Interviewer: The target is a YgaB-like protein from Bacillales: MDKETQEYRKFLEDQLEWCKKQDHILEEIEDKLYEMKEIAECALANDVNTDEIERLNHQMDNLKKEIQYLEKQIHAVVH

The starting design is a 68-residue minibinder: MEERIRRLVSEAVEVLADLREVAEALERAEGPDEVERARSALRDEIAENDRLLEELREVRRELRREAA

The two are predicted to dock like this:
């Protein structure tokens, strides 16, 4: 009813939204870190040739770009 | 919590950069000694990746608890 109660409810709603956004961003980062770990373990397990190393490095560059994009989304989310 | 998340993500970017540098070192390695040094560095970075995954899962549990 009054302005202070409405502002408090909006604050709580914004905090819940912030938590959900952060969890989603971190889930994507977790997935990328798992993917990266699998790539690195593959390189350790095998005598990978030059072509395979270049492919793995390309995948790592893509993952880095995706994580950097997600990092910028964290900075853009204001709570 | 926001500062913790920021540091965690920054560390993830650093580990990725280190993994890429080690993969390039493996690609350029000449002879068994350089190969083994690059492989050892790769193992170290995988261990750091695992530590980050553990901390990331902990932060996510806290976020899900707060959103419940």
């Amino acid at each position: 009813m009054d302005k202070e109660t409405q502002e408090y409810r909006k604050f709580l709603e914004d905090q819940l939204e912030w938590c959900k956004k952060q969890d989603h961003i971190l889930e994507e980062i977790e997935d990328k870190l798992y993917e990266m770990k699998e790539i690195a373990e593959c390189a350790l397990a095998n005598d990978v040739n030059t072509d395979e190393i270049e492919r793995l490095n390309h995948q790592m560059d893509n993952l880095k770009k995706e994580i950097q994009y997600l990092e910028k989304q964290i900075h853009a989310v204001v709570h | 919590m926001e500062e913790r998340i920021r540091r965690l993500v920054s560390e993830a970017v650093e580990v990725l950069a280190d993994l890429r540098e080690v993969a390039e070192a493996l690609e350029r390695a000449e002879g068994p000694d350089e190969v083994e040094r690059a492989r050892s560095a790769l193992r170290d970075e995988i261990a750091e990746n695992d530590r980050l995954l553990e901390e990331l899962r902990e932060v996510r549990r806290e976020l899900r608890r707060e959103a419940a």

Where do they meet?

Designer: The binder's two helices lie along a helical target surface. Target Trp18, Leu26, Ile29, Leu33, Met36 and Met60 offer hydrophobic contacts, bordered by acidic Asp23, Glu27 and Glu30. Nothing here is measured; every structure and outcome is predicted.

Interviewer: Does E2R+I5V+A23M make the binder bind better?

Designer: Yes, predicted binding goes up, making this the current lead. Binder Ala23 touches target Met60, whereas the longer methionine reaches Ala43, Leu56 and Asn57, plausibly filling space. Binder Val5 gives up target Trp18 and Gln22, while Arg2 on the binder keeps the Trp18 contact. This step cannot separate their contributions.

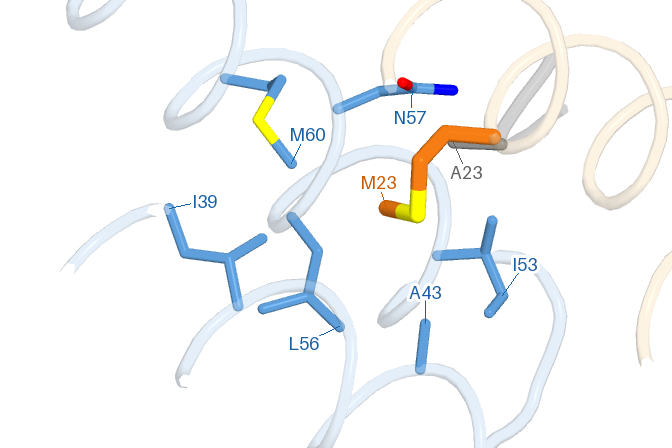
A23M, with the old side chain gray, the new orange, and target residues including Ala43, Leu56 and Met60 blue. Here and below, any dashes link polar atoms that lie close in one sampled model; the text counts only contacts that most of the models share.

Interviewer: True or false: R2E+V15L+R37A strengthens binding.

Designer: False; predicted binding is essentially unchanged. Binder position 2 meets target Trp18 with either charge, and position 37 makes no lasting contact. Binder Leu15 leans on target Met36, which valine only grazes, without evident benefit.

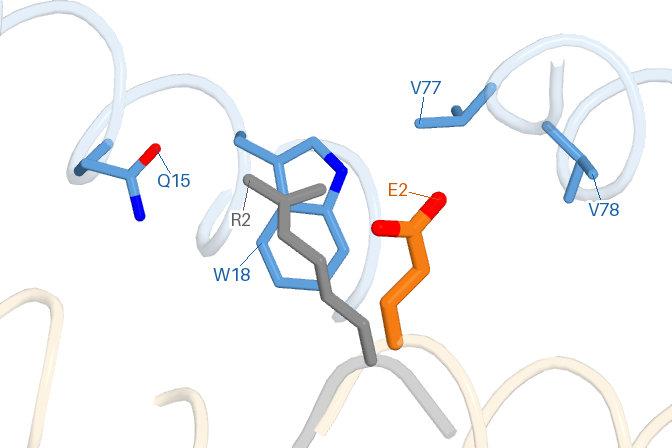
R2E beside target Gln15 and Trp18.

Interviewer: Would R2E+V15G+M23K bind better or worse than the current lead?

Designer: Neither; it is predicted to be about the same. Binder Lys23 loses target Ala43 but keeps Leu56, touches Met60 and hydrogen-bonds to Asn57. Its long carbon chain may stand in for methionine.

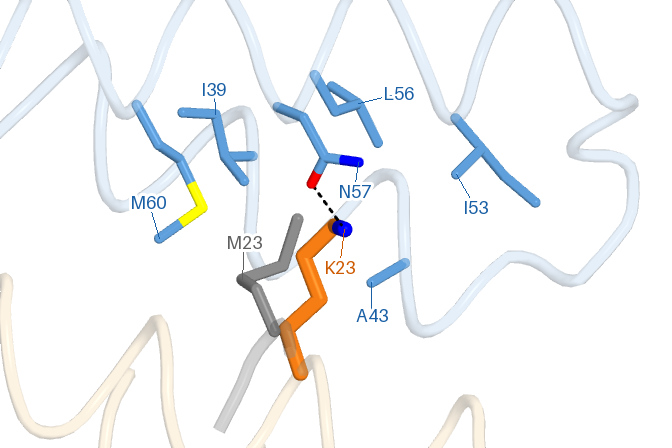
M23K among target Leu56, Asn57 and Met60.

Interviewer: Would you expect R43E+L56A+R60K to destabilise the complex?

Designer: Yes, the modelled complex is destabilised. Shortening binder Leu56 removes its contacts with target Leu26, Ile29 and Glu30. Binder Arg60 forms salt bridges with target Asp23 and Glu30, and lysine keeps only the latter. Either loss could matter. Binder position 43 still touches target Leu44.

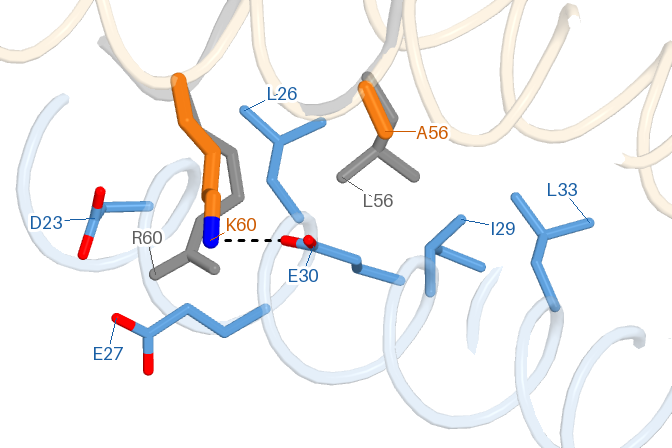
R60K and L56A near target Asp23, Leu26, Ile29 and Glu30.

Interviewer: Does R6I+R60Y reduce affinity?

Designer: Yes, predicted affinity falls sharply. Binder Tyr60 lies against target Asp23, Leu26 and Glu27 but cannot form arginine's salt bridges. That seems the likelier cause, since binder position 6 only brushes the target either way.

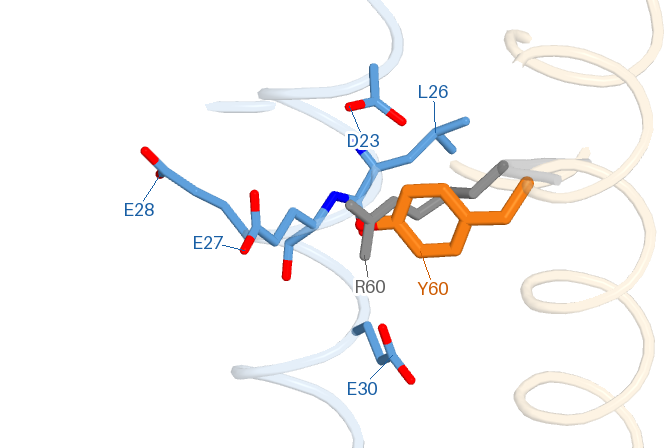
R60Y facing target Asp23, Glu27 and Glu30.

Interviewer: Does R2E+V5I improve binding?

Designer: No, predicted binding stays about the same, although binder Ile5 regains target Trp18 and Gln22. This variant is the starting design with only A23M, so that change appears to carry the earlier gain. The current lead stays.

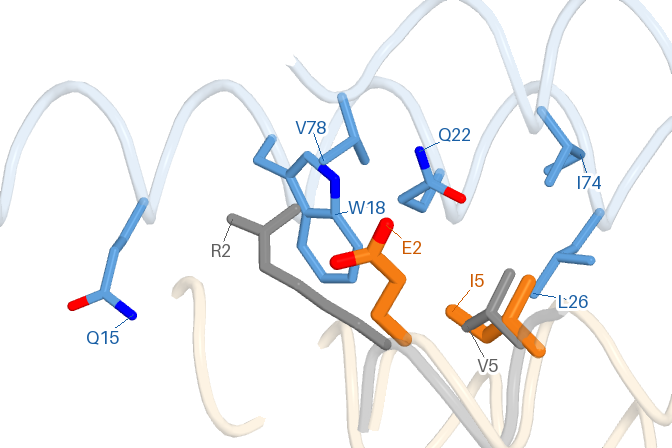
V5I and R2E near target Trp18, Gln22 and Leu26.

Interviewer: True or false: R6Y+V9N+R60G tightens binding.

Designer: False; predicted binding gets far weaker. Glycine strips binder position 60 of its salt bridges and packing, and may loosen the helix. Binder Asn9 keeps valine's contacts but puts a polar group against target Ile29 and Ile74. Binder Tyr6 gains target Ile74 and His75 without rescuing the combination.

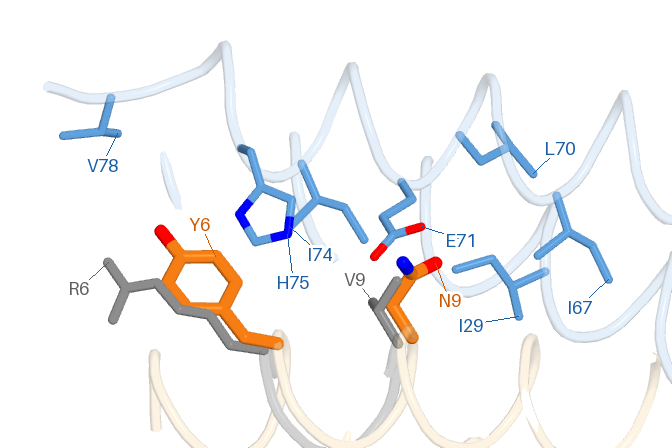
V9N and R6Y beside target Ile29, Glu71, Ile74 and His75.

Interviewer: Would R2A+M23R+P32D bind better or worse than the current lead?

Designer: Far worse, by prediction. Binder Arg23 loses target Ala43 and Leu56, touching Asn57 and Met60 instead. Binder Ala2 still meets target Trp18, and binder position 32 stays off the interface. Arginine's broad, charged tip may fit poorly, but with lysine tolerated there, the contacts don't fully explain the drop.

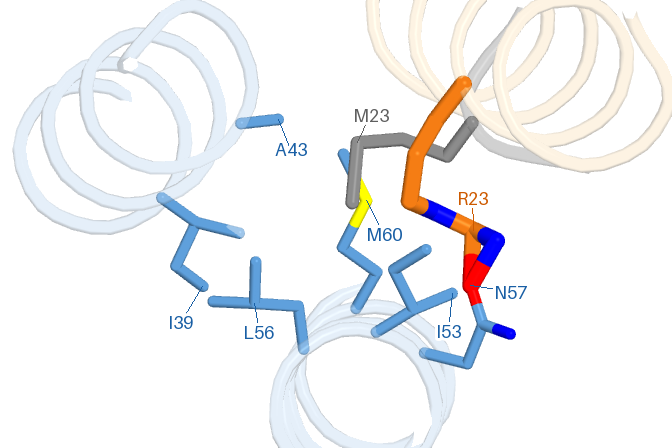
M23R among target Ala43, Leu56, Asn57 and Met60.

Interviewer: Would you expect L16A+E24D to destabilise the complex?

Designer: No, it is predicted to be stabilised, and this becomes the current lead. Binder Ala16 keeps target Met36 and Lys64 while losing Leu63 and Ile67. Binder Arg20 gains target Lys64, and binder Met23 gains target Met60, so a smaller side chain may let the helix settle differently. Binder position 24 only skims target Asn57 either way.

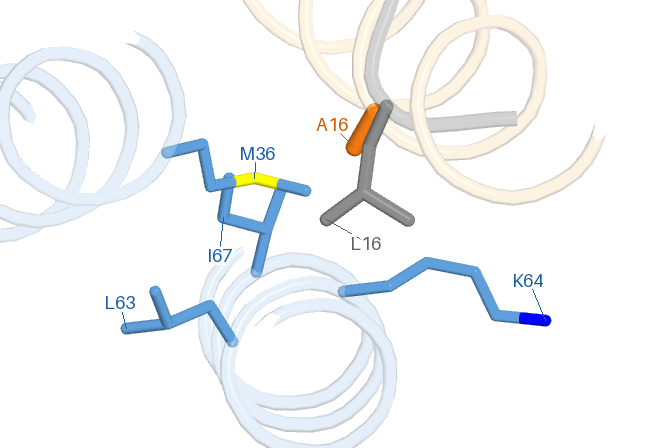
L16A beside target Met36, Leu63, Lys64 and Ile67.

Interviewer: Does V35R+R57E reduce affinity?

Designer: No, computed affinity holds. Binder position 35 is off the interface. Binder Arg57 hardly reaches target Glu30, and glutamate puts a like charge nearby at no apparent cost.

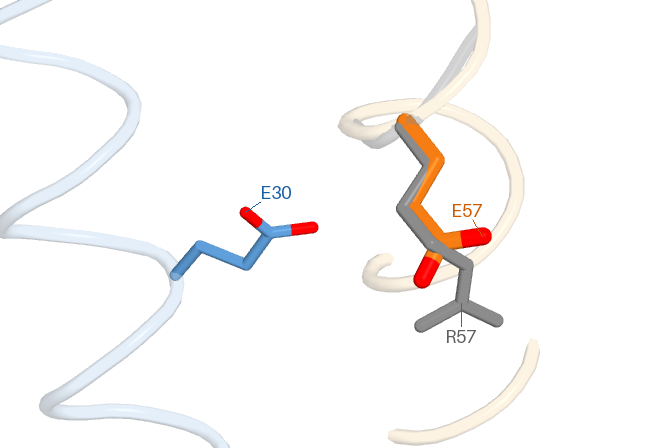
R57E near target Glu30.

Interviewer: Does L42D+L63K make it bind better?

Designer: No, it is predicted to bind worse. Binder Leu63 nestles against target Trp18, Cys19, Gln22 and Asp23; lysine keeps only Gln22, adding a hydrogen bond. Binder Asp42 sets a charge against nonpolar target Ala40 and Leu44. Either change could sacrifice hydrophobic burial.

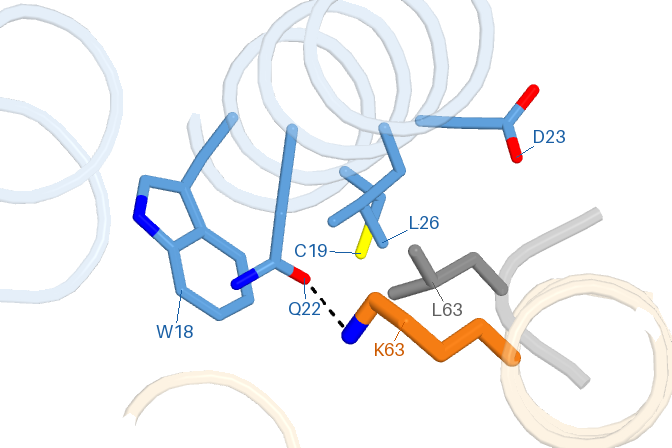
L63K beside target Trp18, Cys19 and Gln22.

Interviewer: True or false: R6E+E66R strengthens binding.

Designer: False; modelled binding is essentially unchanged. Binder position 6 loses a glancing contact with target His75, and binder position 66 touches target Cys19 with either charge.

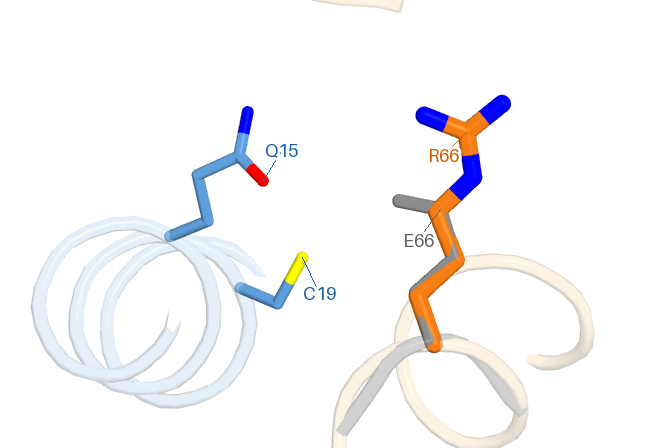
E66R near target Gln15 and Cys19.

Interviewer: Would E11G+D24E+R37A bind better or worse than the current lead?

Designer: Neither; the prediction is about the same. Binder positions 11 and 37 make no lasting contact, and 24 still skims target Asn57. Restoring that glutamate at no apparent cost suggests L16A drives the gain from L16A+E24D.

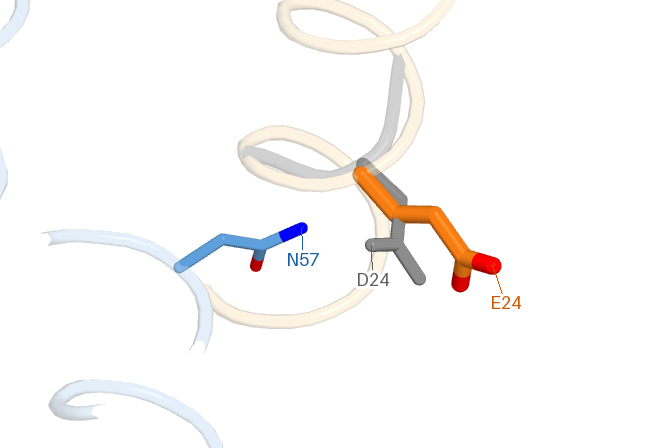
D24E near target Asn57.

Interviewer: Would you expect R6E+V15F to destabilise the complex?

Designer: No, predicted stability stays level. Binder Glu6 now rests on target His75. Binder Phe15 reaches target Leu33 while binder Leu52 loses it, perhaps an even trade.

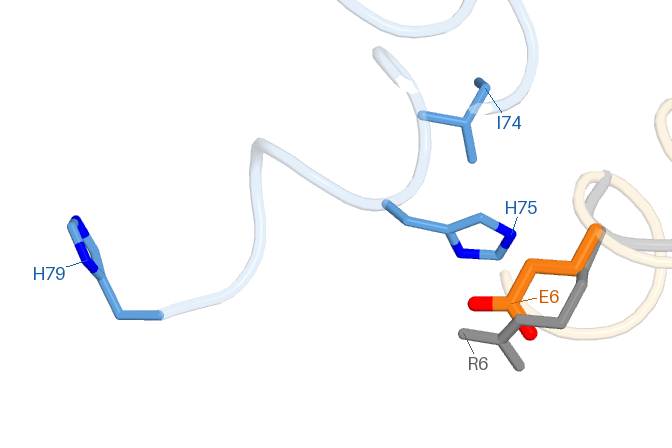
R6E beside target Ile74 and His75.

Interviewer: Does M1F+E27R+L56K reduce affinity?

Designer: Yes, predicted affinity drops steeply. Binder Arg27 turns a like-charge pairing with target Glu54 into a salt bridge, but the other changes may outweigh that. Lysine at binder position 56 leaves target Leu26 and Glu30 for hydrophobic Ile29 and Leu33, probably a costly place for a charge. Binder Phe1 also loses most of methionine's contact with target Trp18.

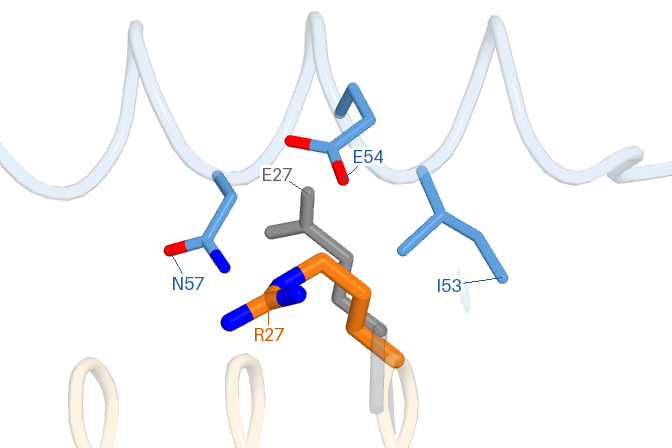
E27R facing target Ile53, Glu54 and Asn57.

Interviewer: Does A16L+N49A+R57E improve binding?

Designer: No, predicted binding is worse. Binder Leu16 regains target Leu63 and Ile67, but binder Arg20 loses target Lys64. Replacing binder Asn49 removes its hydrogen bond to the backbone of target Leu33. R57E looks harmless in an earlier step, so suspicion falls on the added bulk, the missing bond, or both.

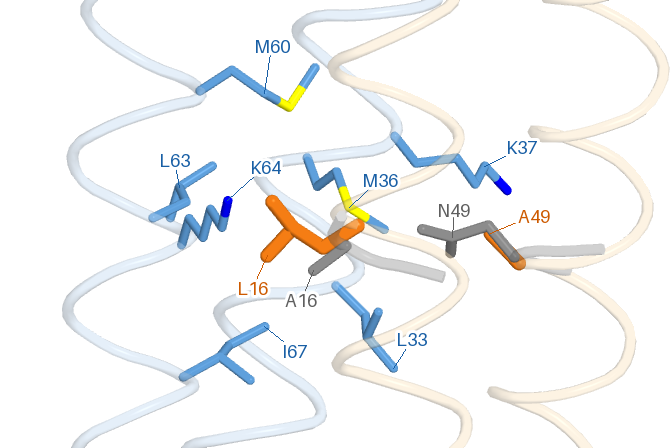
A16L and N49A near target Leu33, Met36 and Lys64.

Interviewer: True or false: D24Q+L53E strengthens binding.

Designer: False; computed binding hardly moves. Binder position 24 remains marginal. Binder Leu53 lies against target Glu30, Leu33 and Tyr34, which glutamate merely brushes. The contacts don't explain why that loss is tolerated.

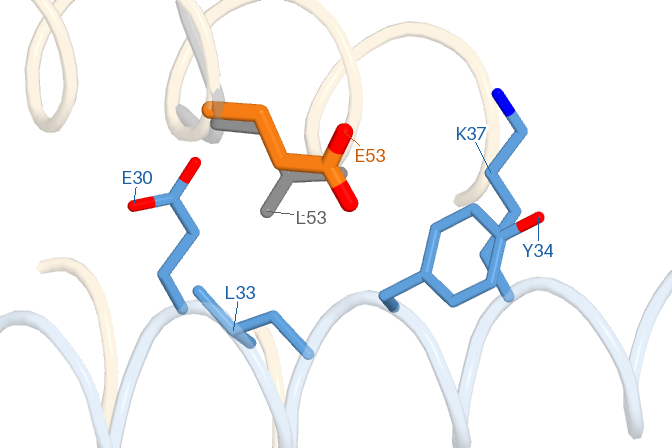
L53E beside target Glu30, Leu33, Tyr34 and Lys37.

Interviewer: Which design comes out best?

Designer: The one carrying E2R+I5V+L16A+A23M+E24D, with a confidently modelled interface and far better predicted binding than the start: MRERVRRLVSEAVEVAADLREVMDALERAEGPDEVERARSALRDEIAENDRLLEELREVRRELRREAA

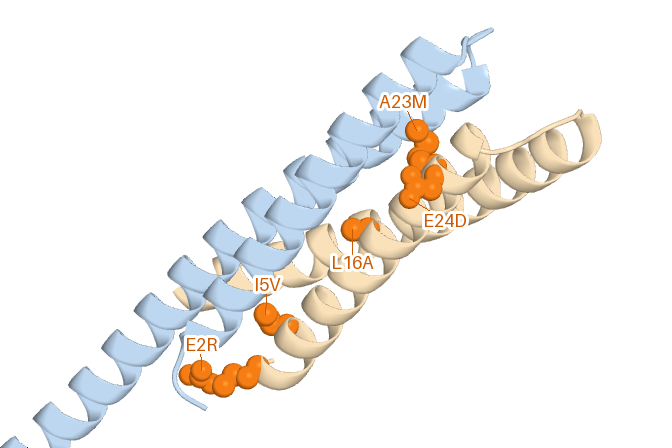
The final complex, with the target pale blue, the binder pale orange and side chains differing from the start as orange spheres.

Interviewer: So what does this target want from a binder?

Designer: On the binder's first helix, the predictions favor methionine at 23, reaching target Ala43, Leu56 and Met60, and a small alanine at 16, against target Met36 and Lys64.

On the second, they favor binder Arg60 facing target Asp23, Glu27 and Glu30, with binder Leu56 and Leu63 covering the neighbouring hydrophobic surface. Binder Val9, Leu42 and Asn49 also look worth keeping, though the evidence for all of these comes from combined changes.

The predictions disfavor combinations that replace binder Arg60, shrink Leu56, put charges at 42, 56 or 63, or place arginine at 23. Changes at binder positions 2, 6, 15, 24 and 66 appear to offer little, even when they add a contact.